Biochemist: A methionine sits in a loop beside a run of hydrophobic strand residues on our target, an Enterobacterales acyl-CoA dehydrogenase, or possibly one domain of it. The binder is a nanobody, numbered sequentially along its chain.

Target: MKLLTVLPLMILCFSAKASDFKKINGIISLYQSKNQTTFSINSSLGTTSGVCEIGGELTLIDARKGQRNRWVYSDQSSMCVVLISELDNGAMQVISKDCDKYCGVTSIGSINGTYNK

Starting nanobody: EVQLVESGGGVVQPGGSLRLSCAASGFNFIILIMYWYRQAAGIERELIAAINLRDSTTYVDSVKGRFTISRDNSENTMYLQMNSLRAEDTGLYYCATTAILEDDRIEDYWGQGTLVTVSS

Modelled complex:
Amino acid sequence: MKLLTVLPLMILCFSAKASDFKKINGIISLYQSKNQTTFSINSSLGTTSGVCEIGGELTLIDARKGQRNRWVYSDQSSMCVVLISELDNGAMQVISKDCDKYCGVTSIGSINGTYNK
Amino acid sequence: EVQLVESGGGVVQPGGSLRLSCAASGFNFIILIMYWYRQAAGIERELIAAINLRDSTTYVDSVKGRFTISRDNSENTMYLQMNSLRAEDTGLYYCATTAILEDDRIEDYWGQGTLVTVSS
């Protein structure tokens, strides 16, 4: 009498991995899947400021000493660039250049800084 | 720091073609995106084409279908193939880039420009 061997069907679920990081008046969300990383940032300089809203597809670039990962965003219709560095302690450091069009006038600069889990 | 050198400008008849080149050189930099700008006399410099690290391209409507931006993956060199040239394409063509330096500064660099003249 042969025992029926039931092989478990392992459905490999390639779900996007979402991670949120925060600073005072700001949040960055990273959405990682096997072949793509995207981000979104919402930030301000306070309750009476406008907001910055920016997001899109990230490109992985080589990390430096003290960094686990590093990504860049460019909108290609301007000189707007966002650099996102995952530090060894797990924080996300965000630096941007020429991205003011994604911000209300009273929120310019609020994208930049260190975001923590 | 990054240096950009354009070449390939010249005089051409309407309907003709030119190919511009932009060579980047320097030390300890990563090029994130490369651009072509042009400037006609008395007009602000305008972005006309860009190419990123994934070879994704964008174009302004006035050059779509006529101009093609590309890059050589083995070199820090970008090209602009310009076909079906018109008198309105006359101007100074600048290569530009946004790069990350070794201290994580993000900087823009510009070439000196190469002149394209389209005349009969």

Structural biologist: Every structure and outcome here is computed, with no binding measured.

Biochemist: What does D104→Q/I106→E do in CDR3?

Structural biologist: Predicted affinity decreases. Binder D104 loses its salt bridges to target R64 and R70, while position 106 trades packing against target V81, L83 and I95 for a salt bridge to K97. The nanobody shifts, and the new charge pair apparently cannot repay those losses.

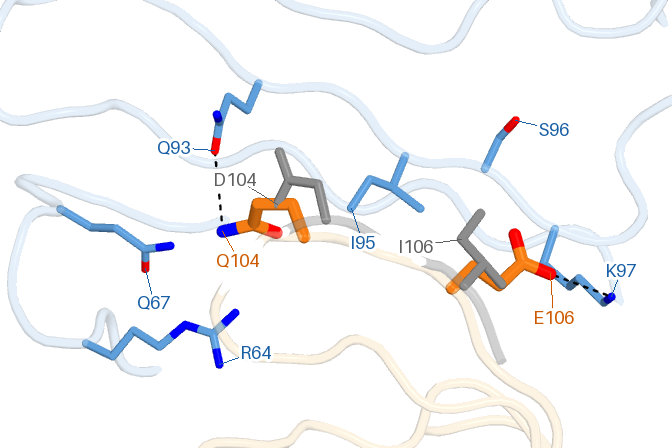
D104→Q/I106→E is overlaid on the new pose near target R64, Q93 and K97, with old side chains gray, new ones orange and target residues blue. These views use one predicted model apiece and draw its polar contacts as dashes; the text goes by what most predictions agree on, which may be fewer bonds.

Biochemist: And N52→D/A96→F?

Structural biologist: Predicted affinity is higher, making this the best design so far. In CDR3, F96 rests against target M79, which alanine hardly reached; in CDR2, D52 keeps the hydrogen bond to target Q76. Aromatic rings suit methionine, though either substitution could be responsible.

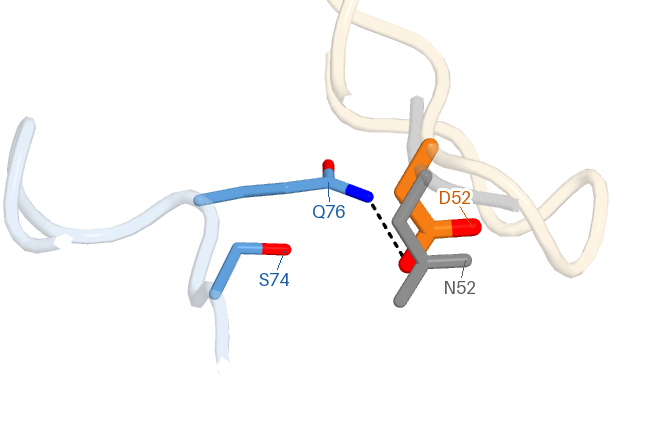
N52→D is shown with target S74 and Q76.

Biochemist: Building on that, what about I30→S/R54→Y?

Structural biologist: This mutant is far less likely to bind, by the model. Binder I30 only grazed the target, but R54 in CDR2 paired with target E57. Tyrosine still lies against target T59 and hydrogen-bonds to the L60 backbone, so the missing charge may be the cost.

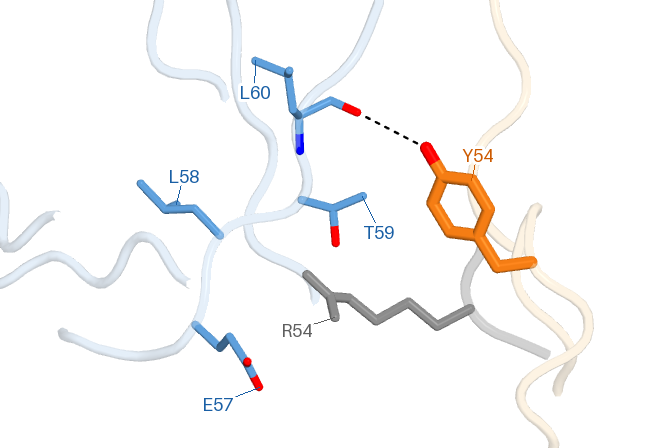
R54→Y is shown with target E57, T59 and L60.

Biochemist: How does F96→Y/I106→E fare?

Structural biologist: Predicted affinity falls steeply. No reliable pose emerges, so the new contacts are unknown. Binder I106 lay against target V81, I95 and K97, and putting a charge on that largely greasy surface is probably costly.

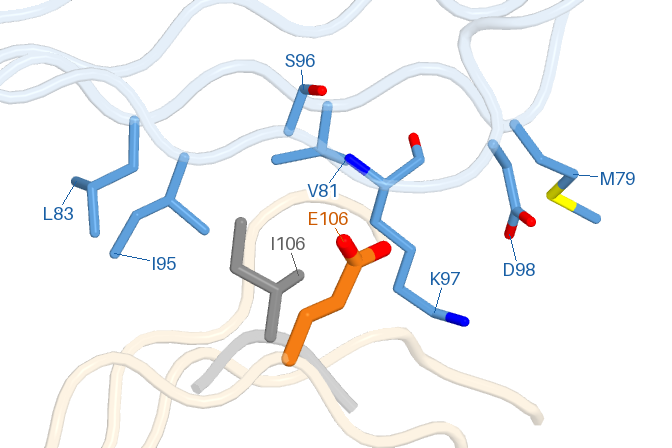
I106→E is laid onto the earlier pose near target V81, I95 and K97.

Biochemist: What comes of L32→V/T98→V?

Structural biologist: Predicted affinity increases, and both substitutions carry forward. In CDR3, threonine merely brushed target V81, whereas V98 nestles against M79, V81 and K97. Replacing a hydroxyl with a methyl plausibly suits that patch. Meanwhile, the shortened CDR1 residue 32 lets go of target V72 and V81.

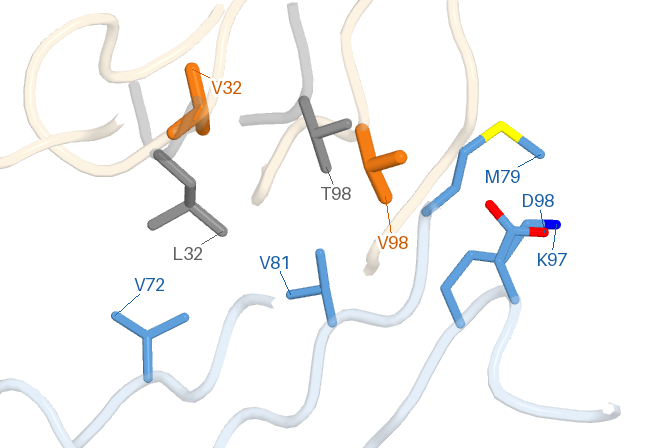
L32→V/T98→V appears with target V72, M79, V81 and K97.

Biochemist: And I33→S/D108→G?

Structural biologist: Predicted affinity is much lower. I33 in CDR1 covered target S74, D75 and Q76; serine offers just a hydrogen bond to S74. Glycine removes a negative charge near target D98 but may loosen CDR3, so either change could hurt.

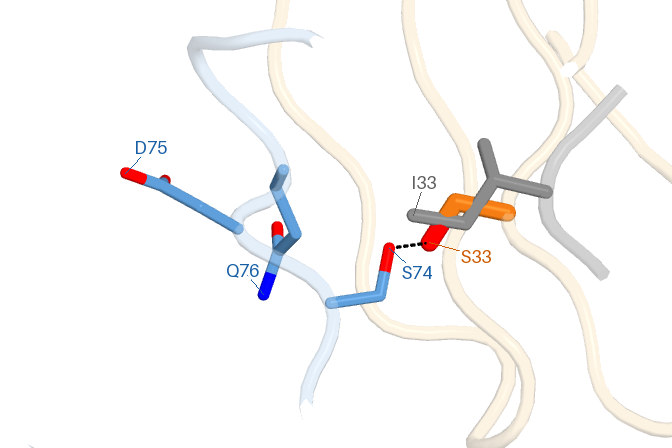
I33→S is shown with target S74, D75 and Q76.

Biochemist: What happens with L53→F/E107→P?

Structural biologist: Binding becomes far less likely, by the model. Binder residue 53 touches target T59 either way, but proline removes the salt bridge from binder E107 to target K97. Its neighbours pick up contacts with that lysine, apparently without compensating, and proline may also strain CDR3.

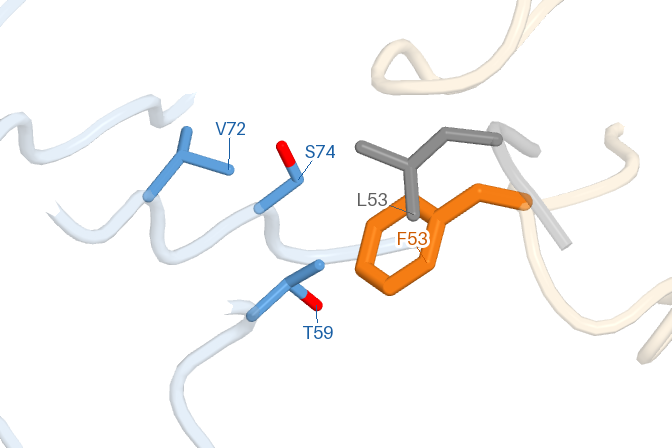
L53→F appears with target T59, V72 and S74.

Biochemist: How about I31→T/V98→L?

Structural biologist: Predicted affinity decreases sharply. Both positions keep their partners, target I61 for residue 31 and target M79, V81 and K97 for residue 98, so these contacts don't explain it. Elsewhere, binder Y35 and I100 lose contacts, perhaps because leucine crowds the interface.

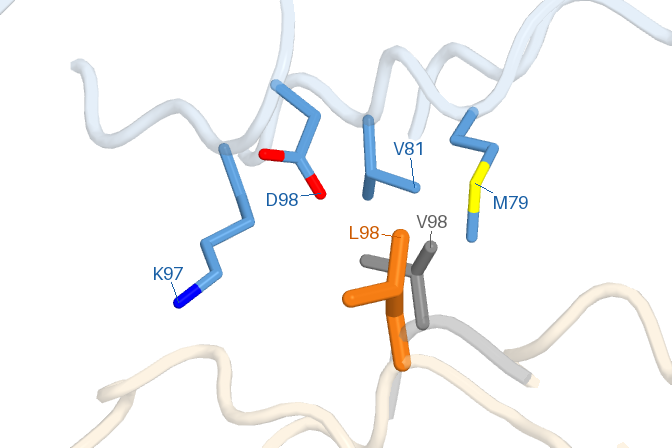
V98→L is shown with target M79, V81 and K97.

Biochemist: What does T58→S/D103→G give?

Structural biologist: A higher predicted affinity, so this becomes the best design so far. S58 in CDR2 touches and hydrogen-bonds to target Q76, as threonine did. G103 in CDR3 skims target R64, where aspartate had no stable partner. The contacts offer no clear explanation.

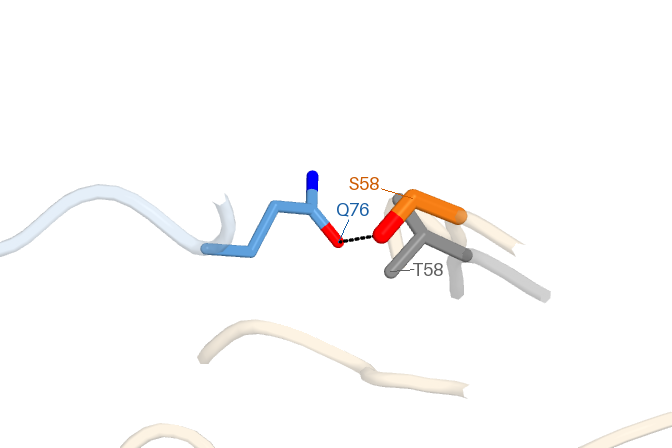
T58→S is shown beside target Q76.

Biochemist: And R54→F/I100→F?

Structural biologist: The model makes this mutant far less likely to bind and cannot place it with confidence. Binder R54 had hydrogen-bonded to target T59, and I100 sat among target V72, V81 and L83. Phenylalanine lacks arginine's polar groups and may be too bulky at 100.

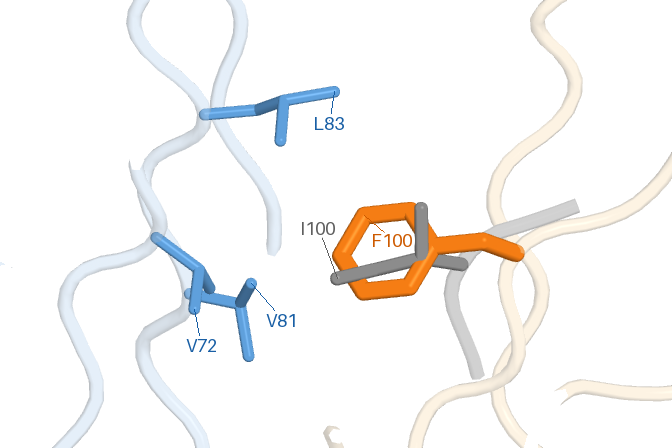
I100→F is laid onto the earlier pose near target V72, V81 and L83.

Biochemist: What about V98→L/I106→W?

Structural biologist: Predicted affinity is far lower. Tryptophan keeps isoleucine's partners and adds target V82 and L83, but binder residue 98 loses target M79, and binder I100 loses target V72. The added bulk may keep neighbouring side chains from seating.

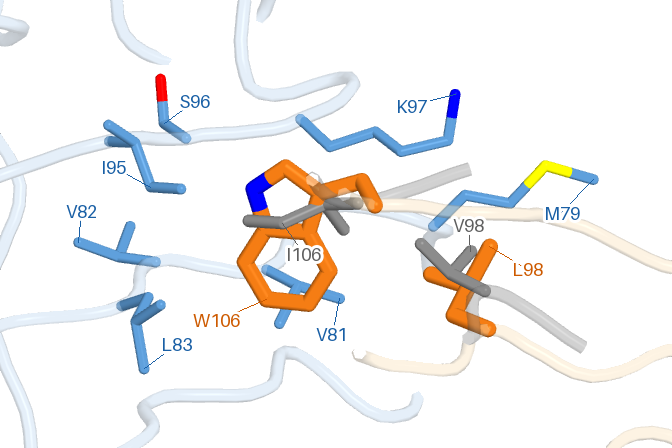
V98→L/I106→W appears with target M79, V81, L83 and I95.

Biochemist: How does S56→P/D104→S compare?

Structural biologist: There is a large decrease in predicted affinity. P56 in CDR2 still hydrogen-bonds to target Q76, through its backbone. Serine at 104 gives up the salt bridges to target R64 and R70 and the hydrogen bond to Q67, which seems the likelier cause.

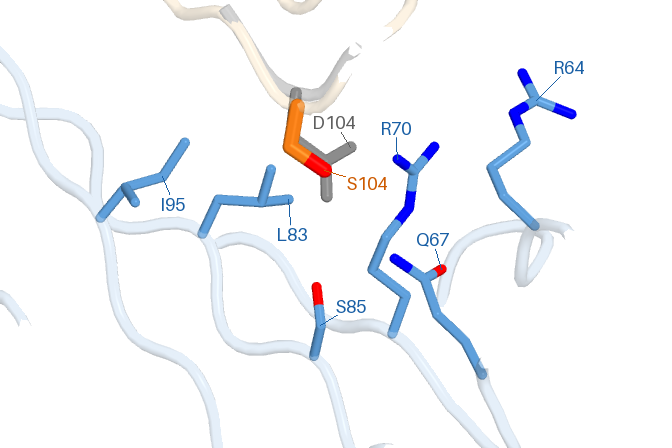
D104→S is shown with target R64, Q67 and R70.

Biochemist: And A50→F/S58→Y, both in CDR2?

Structural biologist: By the model, binding is much less likely. F50 presses against target Q76, which alanine scarcely met, but binder Y58 loses hold of that glutamine, as do I33 and S56. Two rings may be more than this space accommodates.

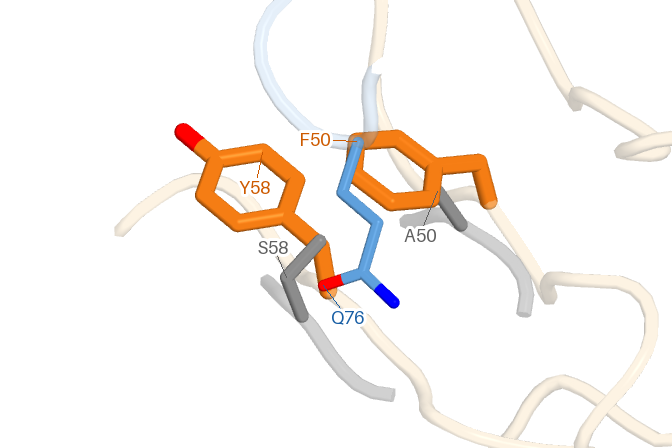
A50→F/S58→Y is shown around target Q76.

Biochemist: What follows from I31→F/S56→R?

Structural biologist: Predicted affinity drops a long way. Binder F31 keeps target I61 and adds D62, while binder R56 pairs with target E57 and now holds Q76 through its backbone. These gains don't explain the drop, though binder I33 and I100 both lose some packing.

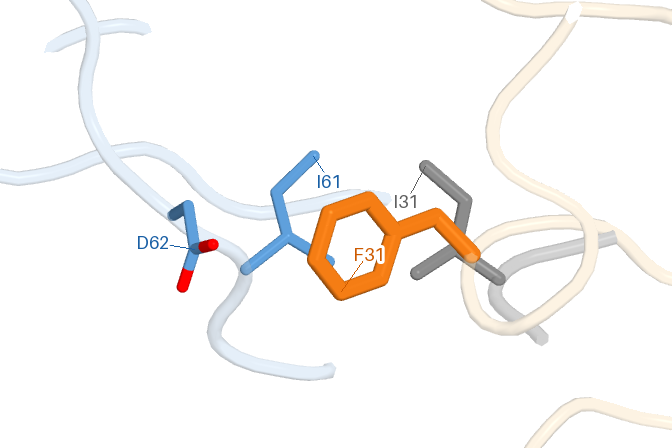
I31→F appears with target I61 and D62.

Biochemist: What about T57→Y/D104→Y?

Structural biologist: Predicted affinity is much lower. Binder residue 57 remains at the fringe of target Q76. Y104 leans on target Q93, abandoning R64, R70 and Q67, which again suggests that the arginines want a carboxylate.

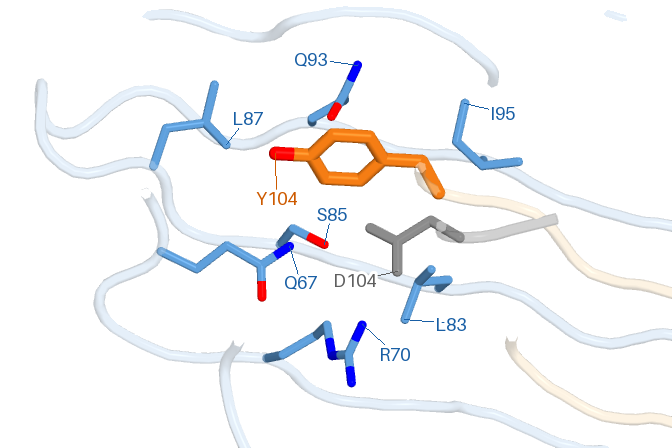
D104→Y is shown with target Q67, R70 and Q93.

Biochemist: And I33→V/Y35→F in CDR1?

Structural biologist: Predicted affinity is essentially unchanged, and neither substitution is kept. V33 retains only target S74, while F35 packs against target S78 instead of hydrogen-bonding to its backbone. New contacts from binder V32 to target V72 and V81 may offset the losses.

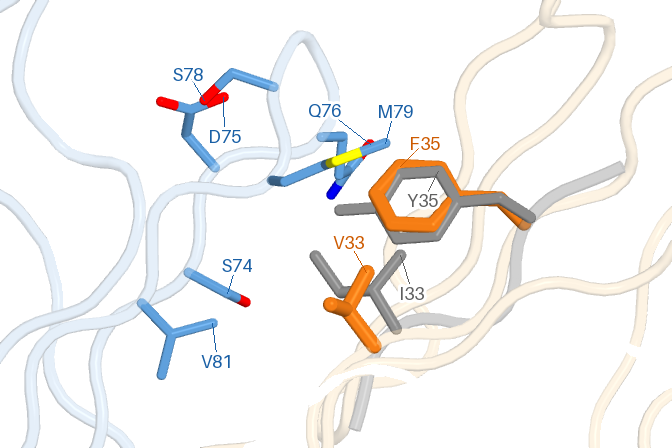
I33→V/Y35→F appears with target S74, Q76 and S78.

Biochemist: How does S58→T/F96→Y turn out?

Structural biologist: This mutant is less likely to bind, by the model. T58 touches target Q76 without serine's hydrogen bond, although threonine made one earlier. Y96 stays on target M79, but binder V98 slips off target M79 and K97, so the added hydroxyl may disturb that packing.

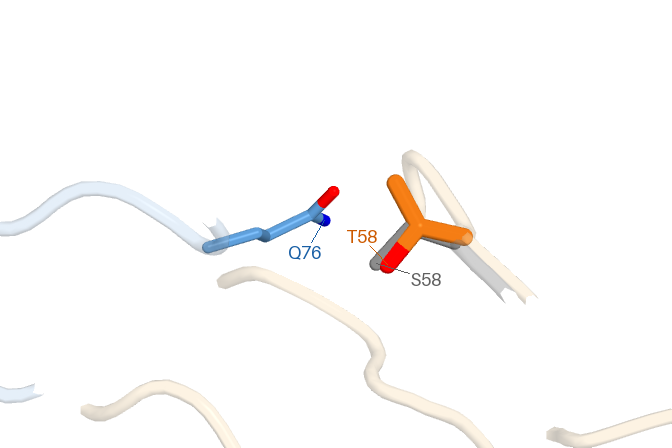
S58→T is shown beside target Q76.

Biochemist: And G103→N/D108→R?

Structural biologist: Predicted affinity decreases. Binder residue 103 still only grazes target R64, and R108 turns a like-charge approach to target D98 into a salt bridge. That looks favorable, but binder V98 loses target M79 and binder D104 loses target Q67, which may outweigh it.

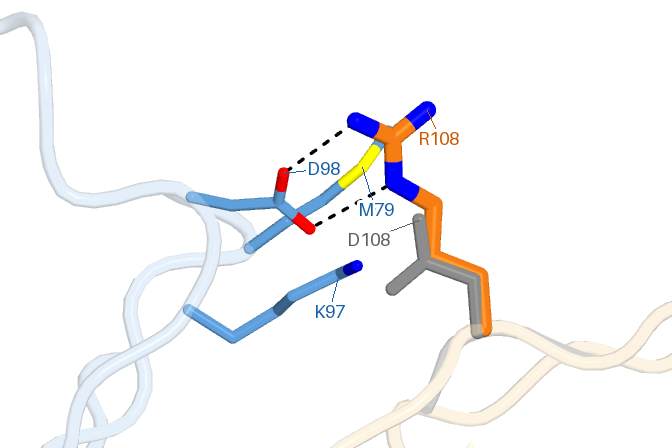
D108→R is shown with target M79, K97 and D98.

Biochemist: Which design is best overall?

Structural biologist: The one carrying L32→V/N52→D/T58→S/A96→F/T98→V/D103→G, whose predicted affinity is far higher than the starting nanobody's and whose interface is confidently modelled.

Its sequence: EVQLVESGGGVVQPGGSLRLSCAASGFNFIIVIMYWYRQAAGIERELIAAIDLRDSTSYVDSVKGRFTISRDNSENTMYLQMNSLRAEDTGLYYCFTVAILEGDRIEDYWGQGTLVTVSS

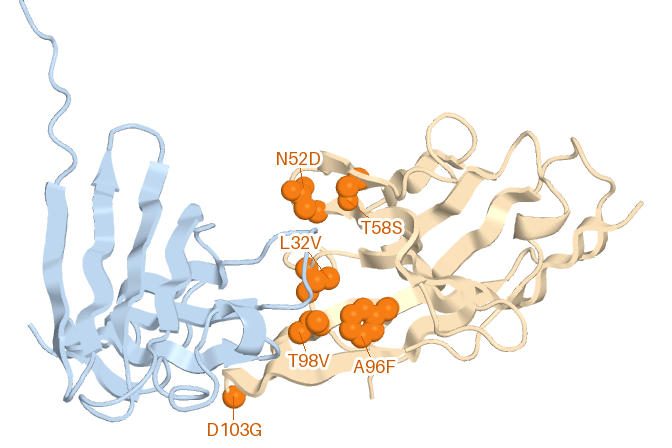
The final complex shows the target in pale blue and the binder in pale orange, with side chains that differ from the start as orange spheres.

Biochemist: So what does this target want from a binder?

Structural biologist: The predictions favor a hydrophobic CDR3 face: F96 on target M79, with the branched V98, I100 and I106 covering the strands around target V81. Beside that, they favor acidic side chains, D104 for target R64 and R70, and E107 for target K97. In the other loops, they favor an aliphatic residue at 33, small polar ones at 56 and 58 around target Q76, and arginine at 54 near target E57 and T59.

They disfavor charge at 106, losing the carboxylate at 104, and larger side chains at 98, 100 and 106 or around target Q76. Since the substitutions come in pairs, each preference is an inference. Across these mutants, an extra contact or salt bridge often fails to raise predicted affinity when the surrounding packing suffers.